Side-chain replacements in an antibody Fv directed at an acyl carrier protein

The surface covered by the starting Fv lay on an acyl carrier protein from Streptomycetaceae and had two parts. VH rested against a helix near the target's C terminus, while VL covered the N terminus and a nearby loop.

Target sequence: MEDVYTRLVELLTSTFGLDADSISPTSTLSALELDSLALVELSVAAQEEFEVSIEDNEMEPESTVGQAAEIISQKMVTVR

Starting design: VH: QVQLQQPGTELVNPGASLKMSCKTSGYTFTKYNIHWVKQTPGQGLEWIGAIYPGNGGTSYSQKFKGKATLTTDTSSSTAYMQLSSLTSEDSAVYYCARLFFYDGTYWGQGTSVTVSS VL: QIVLTQSPSSLAVSVGEKVTLSCKSSQSLQMSGSKESALAWYQQKSGRSPKLLLHWASIRASGVPDRFTGSGSGTDFTLTISSVKAEDLAVYYCQQYFDEPLTFGGGTKLEIK

A model of the two together, with the target as the first chain:
């Protein structure tokens, strides 16, 4: 989970200009002030970065950054 | 309400295989990993592995590779774990669990497996 | 793999007493760039499945009483029960979710005098 979390934080900072020091695993996406368009943009960016499919209801305003990282981690290379 | 239902007891012969079920309800089965955990008095709680029903991807603890096989049936929202070549060391309680800490964790009641001669 | 060491292995206390349980990790569980550590605490009563008490070391799960508090970060973690009740008779486990394989501590058995 740590690796996916770190890369997700980097994506948030680079895509939306957020301060990395303001992001924690318990931060909700709404607390980071990402509106509905920003959440769509985040989903698209994350699908490209991690090469995973993300459903509309998997990145919601109530989701935390830690929860998003866990969702992505579940979908990445889990067959080994 | 989220529920994971497991059979309570399984008695099996050494050398056999056992496929146990974990029937889920109350949530979208394909969105969350199902984890499997072994509990014994001497070894405590041991993580076996996890399966993501959305794509069938699996991850196994090295100790359980070749021993455990995780599968799902999305049409019935059921996860399965098969244990092969059973020995007395496989006697334990086996849990399935949804470990998604933001929303809390949900555990089955456990399947008590006894391997007898 | 990450080893979690719990102490004491067992203890007995009277109702109303304060209890502190220790969990030590063989490596830091602190998430990069944050203060949070990827550690959970569970309560398991005899014959039952584990119940989540705390996650991110200190955040109580829904429905968990205020008397359960968690502290610590990095490698050293503490579960505190501020005023023990008879219903708190259980084994308490810590578990890390920083990296796979997921691992559990050996448990601390809490007995009520």
């Amino acid at each position: 989970m740590e690796d996916v979390y770190t890369r997700l934080v980097e994506l948030l900072t680079s895509t939306f200009g957020l301060d990395a020091d303001s992001i924690s695993p318990t931060s909700t996406l709404s607390a980071l002030e990402l509106d509905s368009l920003a959440l769509v943009e985040l989903s698209v960016a994350a699908q490209e970065e991690f090469e995973v499919s993300i459903e509309d209801n998997e990145m919601e305003p109530e989701s935390t950054v830690g929860q998003a990282a866990e969702i992505i981690s579940q979908k990445m290379v889990t067959v080994r | 309400q989220v529920q994971l239902q497991q059979p309570g007891t399984e008695l099996v012969n050494p050398g056999a295989s056992l496929k146990m079920s974990c029937k889920t309800s109350g949530y979208t089965f394909t969105k969350y990993n199902i984890h499997w955990v072994k509990q014994t008095p001497g070894q405590g709680l041991e993580w076996i592995g996890a399966i993501y029903p959305g794509n069938g991807g699996t991850s196994y603890s090295q100790k359980f590779k070749g021993k455990a096989t995780l599968t799902t049936d999305t049409s019935s929202s059921t996860a399965y774990m098969q244990l092969s070549s059973l020995t007395s060391e496989d006697s334990a309680v086996y849990y399935c669990a949804r470990l998604f800490f933001y929303d809390g964790t949900y555990w089955g009641q456990g399947t008590s497996v006894t391997v007898s001669s | 793999q990450i080893v979690l060491t719990q102490s004491p292995s067992s203890l007995a206390v009277s109702v109303g007493e304060k209890v502190t349980l220790s969990c030590k990790s063989s490596q830091s569980l602190q998430m990069s760039g944050s203060k949070e550590s990827a550690l959970a605490w569970y309560q398991q009563k005899s014959g039952r499945s584990p119940k989540l008490l705390l996650h991110w070391a200190s955040i109580r799960a829904s429905g968990v009483p205020d008397r359960f508090t968690g502290s610590g970060s990095g490698t050293d973690f503490t579960l505190t029960i501020s005023s023990v009740k008879a219903e708190d008779l259980a084994v308490y486990y810590c578990q890390q979710y920083f990296d796979e394989p997921l691992t559990f501590g050996g448990g601390t058995k809490l007995e009520i005098k």

All structures were modelled, and every effect on binding was a prediction rather than a measurement. Numbering is sequential along each chain. Binder residues are marked VH or VL, and unmarked residues belong to the target.

In round 1, the variant with asparagine in place of VH Thr58 behaved in the model as a binder equivalent to the starting design, which was kept. Both side chains in CDR-H2 only grazed the target's C-terminal tail around Thr78.

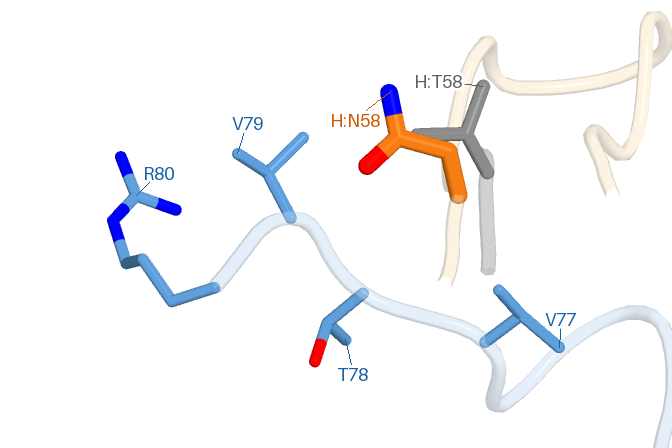
Asparagine in place of VH Thr58 near target Val77 to Arg80, with the old side chain gray, the new one orange and target residues blue. Each close-up shows one of several predicted models, with close polar atoms joined by dashes; only those that persist from model to model count as bonds in the text.

Round 2 put threonine in place of VH Asn33, aspartate in place of VH Tyr52, valine in place of VH Phe101 and aspartate in place of VL Ser32. The set pushed predicted binding sharply downward. No reliable pose emerged. The original residues had held Gln74, Lys75 and Glu2, so both halves of the interface may have been disturbed.

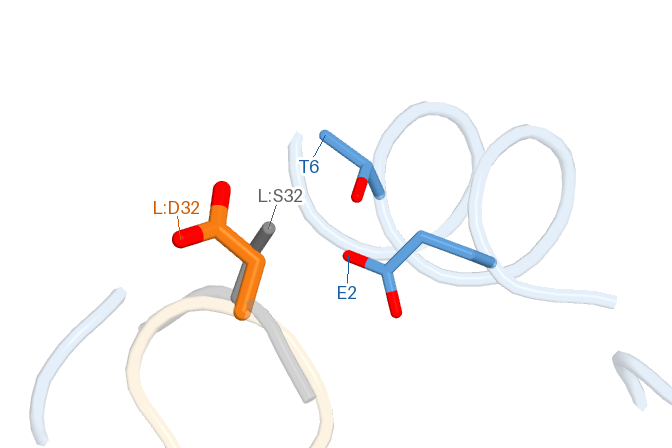
Aspartate in place of VL Ser32, with target Glu2 and Thr6.

Round 3 put lysine in place of VH Leu99, histidine in place of both VH Phe100 and VL Ser32, and leucine in place of VL Trp56. With these in the sequence, expected affinity was far lower. The variant could not be placed with confidence. It lacked the phenylalanine that had covered Gln67, Glu70 and Ile71 and the tryptophan that had met Met1, Pro25 and Thr26, although neither loss was isolated.

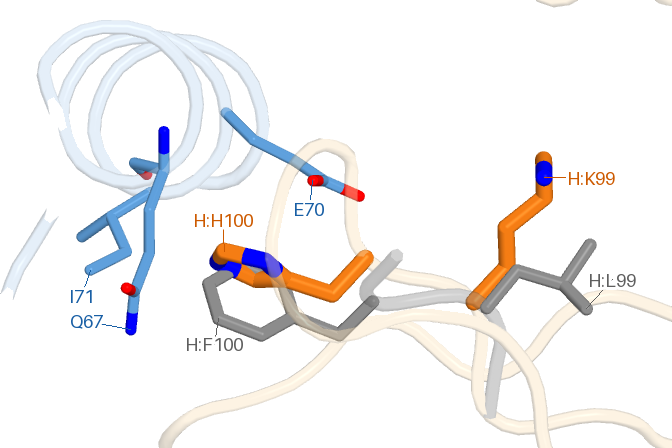
Histidine and lysine in place of VH Phe100 and VH Leu99, laid onto the earlier pose beside target Gln67, Glu70 and Ile71.

For round 4, glutamine in place of VH Asn33, the computed verdict was an improved binder. This CDR-H1 residue kept its packing and hydrogen bond with Gln74 and added a bond to that residue's backbone, plausibly because the extra methylene extended the amide's reach. Elsewhere, VH Asn55 gained contact with Val79 and VL Trp56 left Met1. The variant became the best design so far.

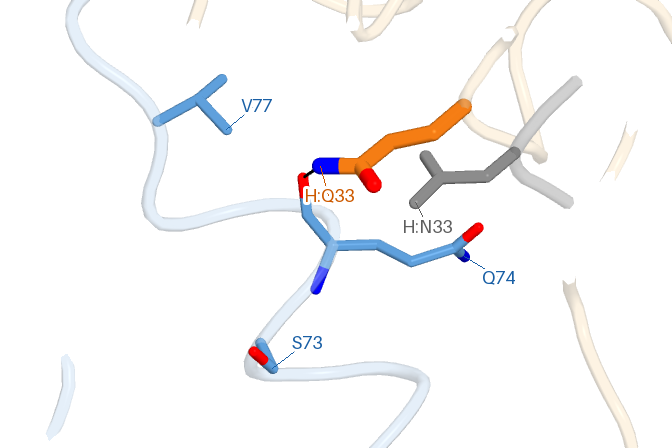
Glutamine in place of VH Asn33, with target Ser73, Gln74 and Val77.

Round 5 put leucine in place of both VL Gln30 and VL Met31, glutamate in place of VL Asp99 and lysine in place of VL Glu100. Predicted binding was about the same as for the best design so far, which was retained. VL Leu31 still touched Glu2 and Tyr5 but not Met1, and the other three positions made little or no contact. Gains and losses elsewhere apparently balanced.

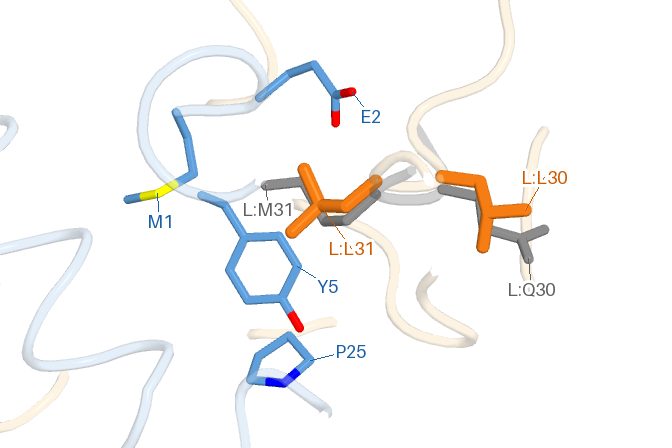
Leucines in place of VL Gln30 and VL Met31, with target Met1, Glu2, Tyr5 and Pro25.

Round 6 again put asparagine in place of VH Thr58, and the binder was expected to grip about as tightly as the best design so far. Either residue formed a backbone-to-backbone hydrogen bond with Thr78, which does not directly involve the side chain. The replacement was not kept.

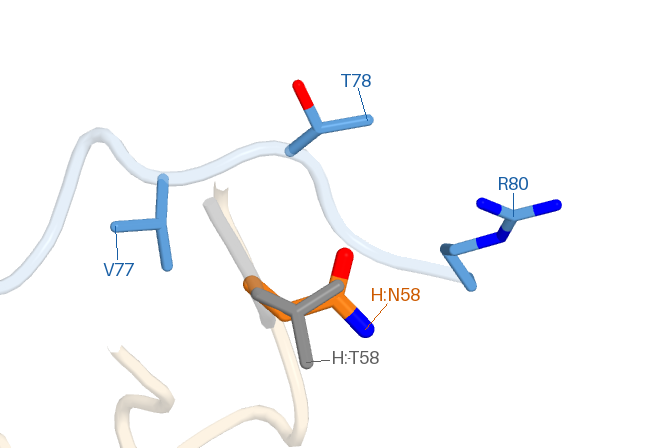
Asparagine in place of VH Thr58, with target Val77, Thr78 and Arg80.

Round 7 combined asparagine in place of VH Thr58, glycine in place of VH Tyr102, tyrosine in place of VL Phe98 and serine in place of VL Glu100. The variant behaved as an improved binder in the model, and all four were carried forward. VH Tyr102 had lain against Gly66 and Gln67 and bonded to the Pro25 backbone. Glycine instead used its own backbone to bond with Gln67 and Glu70, suggesting that CDR-H3 fitted the helix better without the ring. VL Tyr98 added a main-chain bond with Glu2, while VL Ser100 made no lasting contact. No single replacement could be credited.

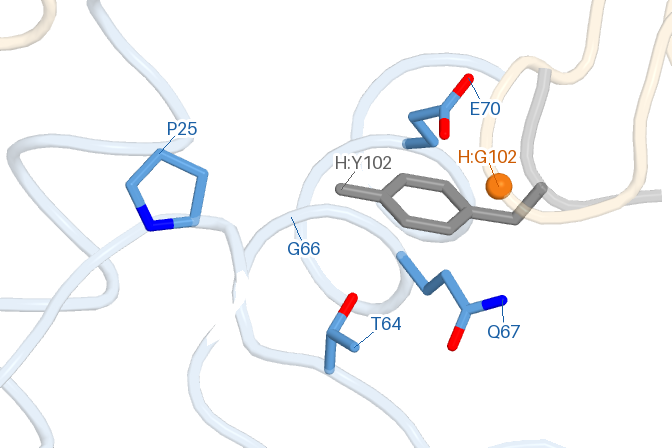
Glycine in place of VH Tyr102, with target Pro25, Gly66, Gln67 and Glu70.

In round 8, leucine in place of VH Phe100 pushed predicted binding downward. The ring had spanned Gln67, Glu70, Ile71 and Gln74, whereas leucine reached only Glu70. The backbone bonds from VH Gly102 and VH Lys31 also disappeared, so the broad aromatic face probably helped seat the VH loops on the helix.

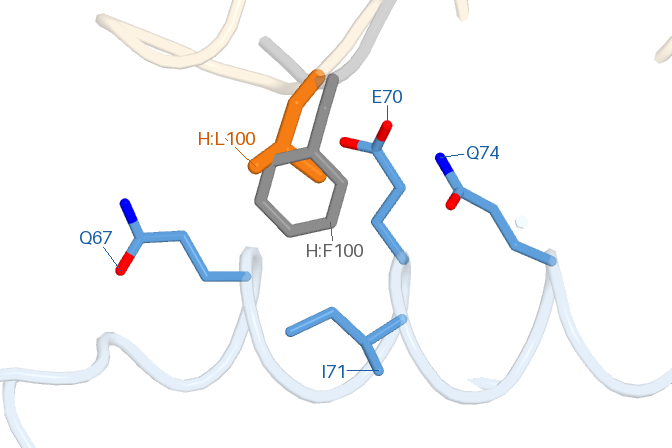
Leucine in place of VH Phe100, with target Gln67, Glu70, Ile71 and Gln74.

Round 9 put threonine in place of VH Asn58, histidine in place of VH Phe101, tyrosine in place of VH Gly102 and aspartate in place of VL Glu36. Once these were in the sequence, computed affinity was lower. Histidine scarcely reached Glu70, and tyrosine regained its packing on Gly66 and Gln67. Both positions lost their backbone bonds to the helix, a likely contributor to the decline.

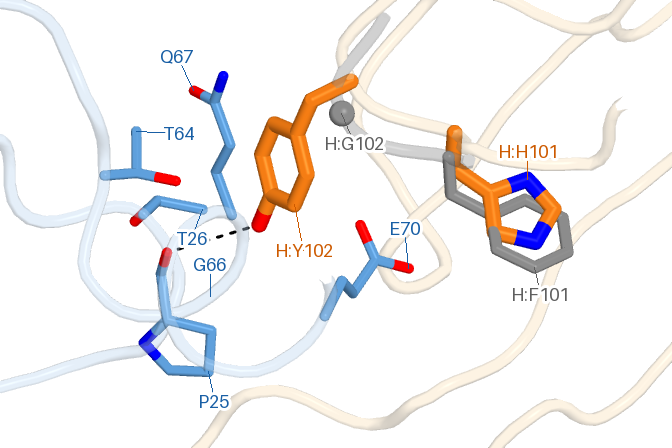
Histidine and tyrosine in place of VH Phe101 and VH Gly102, with target Gly66, Gln67 and Glu70.

Round 10 put asparagine in place of VH Gln33, valine in place of VH Asn58, phenylalanine in place of VH Gly102 and leucine in place of VL Met31. The predicted verdict was an impaired binder. Phenylalanine touched Pro25, Thr26, Gly66 and Gln67 and kept the backbone bond to Glu70, but not that to Gln67. Valine lost the Thr78 bond. The added packing seemingly did not offset the combined losses.

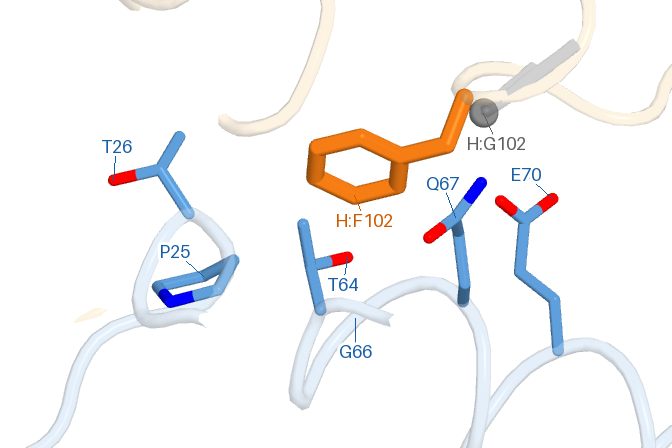
Phenylalanine in place of VH Gly102, with target Pro25, Thr26, Gly66, Gln67 and Glu70.

Round 11 put proline in place of VH Phe100, tyrosine in place of VH Gly102, leucine in place of VL Met31 and aspartate in place of VL Glu36. Modelled binding was far weaker than for the best design so far. Proline merely brushed Glu70, and tyrosine rested on Gln67 without glycine's hydrogen bonds. The VL contacts changed less, pointing tentatively to CDR-H3.

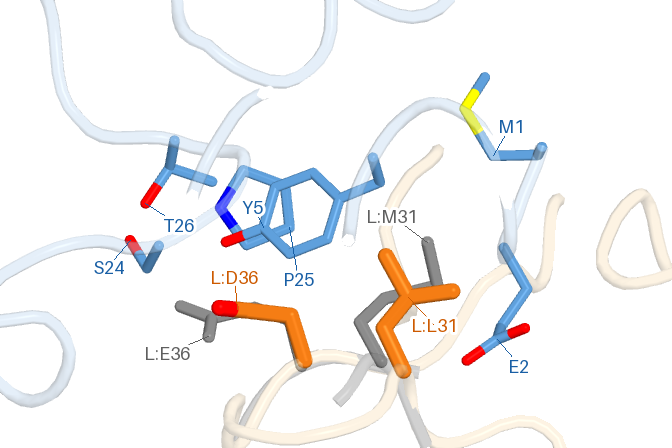
Leucine and aspartate in place of VL Met31 and VL Glu36, with target Met1, Glu2, Tyr5 and Pro25.

With phenylalanine in place of VH Tyr32 in round 12, the binder was predicted to hold the target about as tightly as the best design so far, which stayed unchanged. Either ring only skimmed Gln74. A salt bridge appeared between VH Lys31 and Glu55, while CDR-H2 lost contacts with Thr78 and Val79.

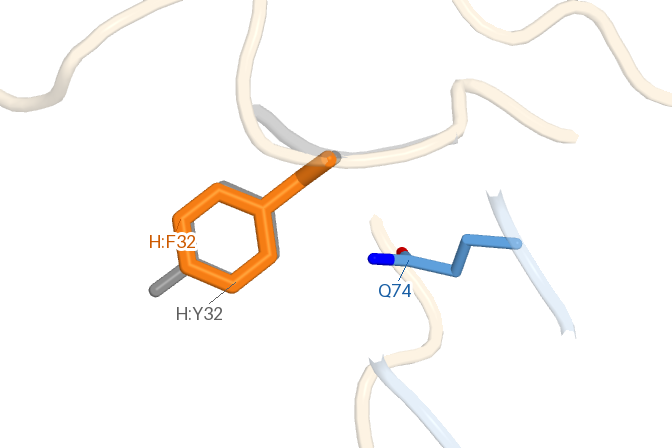
Phenylalanine in place of VH Tyr32, with target Gln74.

In round 13, the variant with serine in place of VL Glu36 behaved in the model as a compromised binder. Both residues lay against Pro25, and the contacts did not explain the decline.

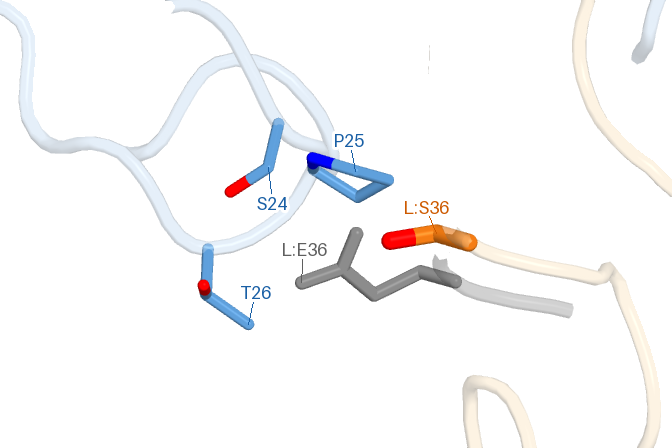
Serine in place of VL Glu36, with target Ser24, Pro25 and Thr26.

In round 14, aspartate in place of VL Met31 moved predicted binding upward and was carried forward. Methionine had covered Met1, Glu2 and Tyr5, whereas aspartate touched Thr6 and sat near the like charge of Asp3. VL Ile59 gained contact with Pro25 and VL Tyr97 with Met1, while VL Tyr98 lost its Glu2 bond. A resettling of VL may have outweighed the repulsion, but the contacts gave no clear explanation.

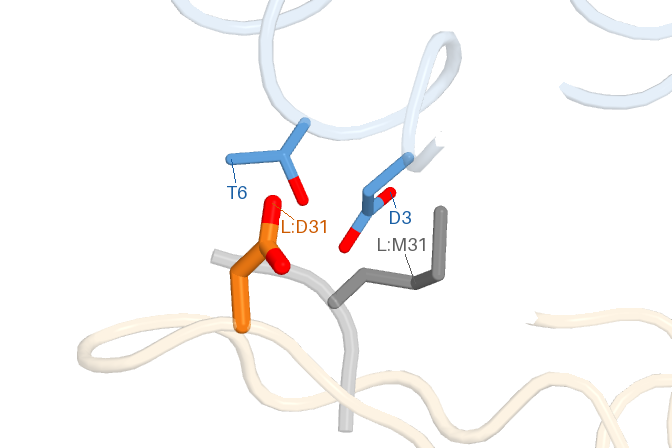
Aspartate in place of VL Met31 near target Asp3 and Thr6, with the old binder laid onto the new pose.

Round 15 put isoleucine in place of VH Gly57, glutamine in place of VH Asn58, asparagine in place of VL Asp31 and methionine in place of VL Trp56. With these in the sequence, expected affinity was much lower. No dependable pose remained. Bulk beside the target's tail and loss of the tryptophan against Tyr5 and Pro25 were both possible causes.

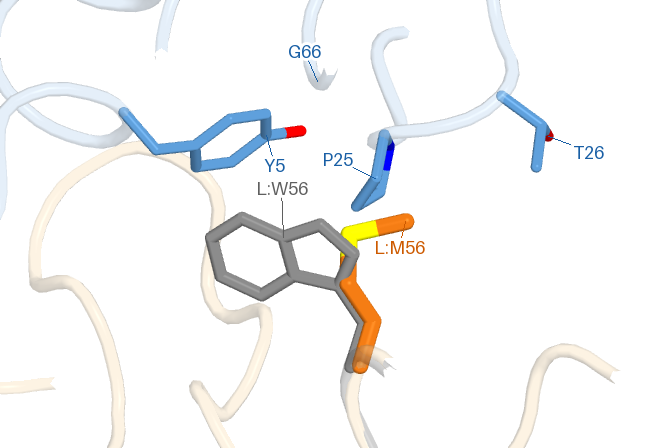
Methionine in place of VL Trp56, laid onto the earlier pose beside target Tyr5, Pro25, Thr26 and Gly66.

For round 16, arginine in place of VH Gly57, the computed verdict was a severely impaired binder. Glycine had sat lightly against Val77, Thr78 and Val79. Arginine reached the Glu51 backbone, but VH Asn55 lost Val79 and VH Asn58 lost its Thr78 bond. The site probably had little room for a large side chain, consistent with round 15.

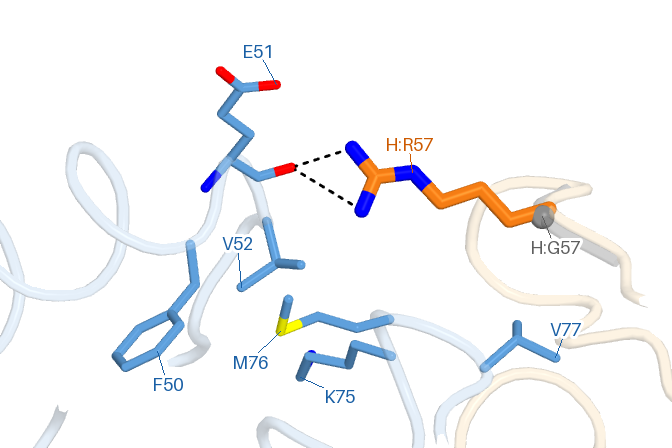
Arginine in place of VH Gly57 near target Glu51 and Val77, with the old binder laid onto the new pose.

With isoleucine in place of VH Phe101 in round 17, predicted binding was weaker than for the best design so far. The backbone bond to Glu70 survived, but packing against that residue was lost, as was the bond from VH Gln33 to the Gln74 backbone. Like histidine earlier, isoleucine seemed unable to match the phenyl ring's cover of Glu70.

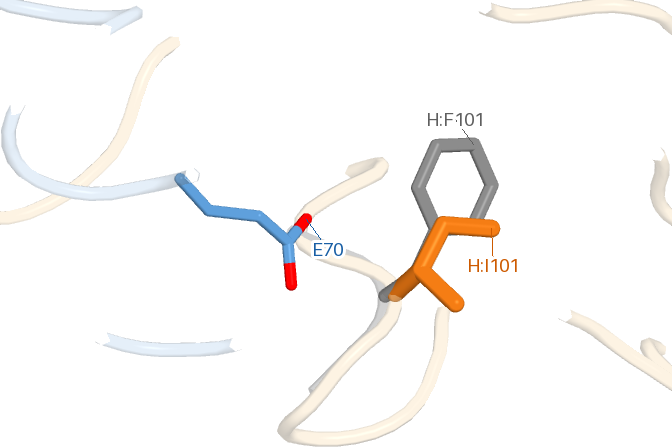
Isoleucine in place of VH Phe101, with target Glu70.

The best design overall came from round 14 and was predicted to bind far better than the start, with a confidently modelled interface. It carried Gln33, Asn58 and Gly102 in VH, and Asp31, Tyr98 and Ser100 in VL.

Final design: VH: QVQLQQPGTELVNPGASLKMSCKTSGYTFTKYQIHWVKQTPGQGLEWIGAIYPGNGGNSYSQKFKGKATLTTDTSSSTAYMQLSSLTSEDSAVYYCARLFFGDGTYWGQGTSVTVSS VL: QIVLTQSPSSLAVSVGEKVTLSCKSSQSLQDSGSKESALAWYQQKSGRSPKLLLHWASIRASGVPDRFTGSGSGTDFTLTISSVKAEDLAVYYCQQYYDSPLTFGGGTKLEIK

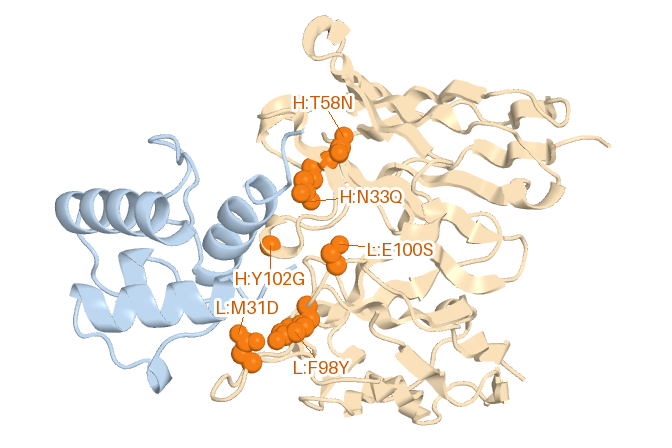
The final complex, with the target pale blue, the binder pale orange and side chains that differ from the start as orange spheres.

The predictions favored a close fit to the target helix from Gln67 to Lys75. This meant phenylalanines at VH 100 and 101 for packing, glutamine at VH 33 to bond with Gln74, and probably glycine at VH 102 for backbone bonds to Gln67 and Glu70, although that position was never varied alone. Beside the target's tail they favored glycine at VH 57 and accepted threonine or asparagine at VH 58. On the other half of the site they preferred aspartate to methionine at VL 31 and glutamate to serine at VL 36, with VL Trp56 retained against Tyr5 and Pro25. They weighed against bulk at VH 57, aliphatic substitutes for the two phenylalanines, and combinations that traded CDR-H3 backbone bonds for a ring at VH 102.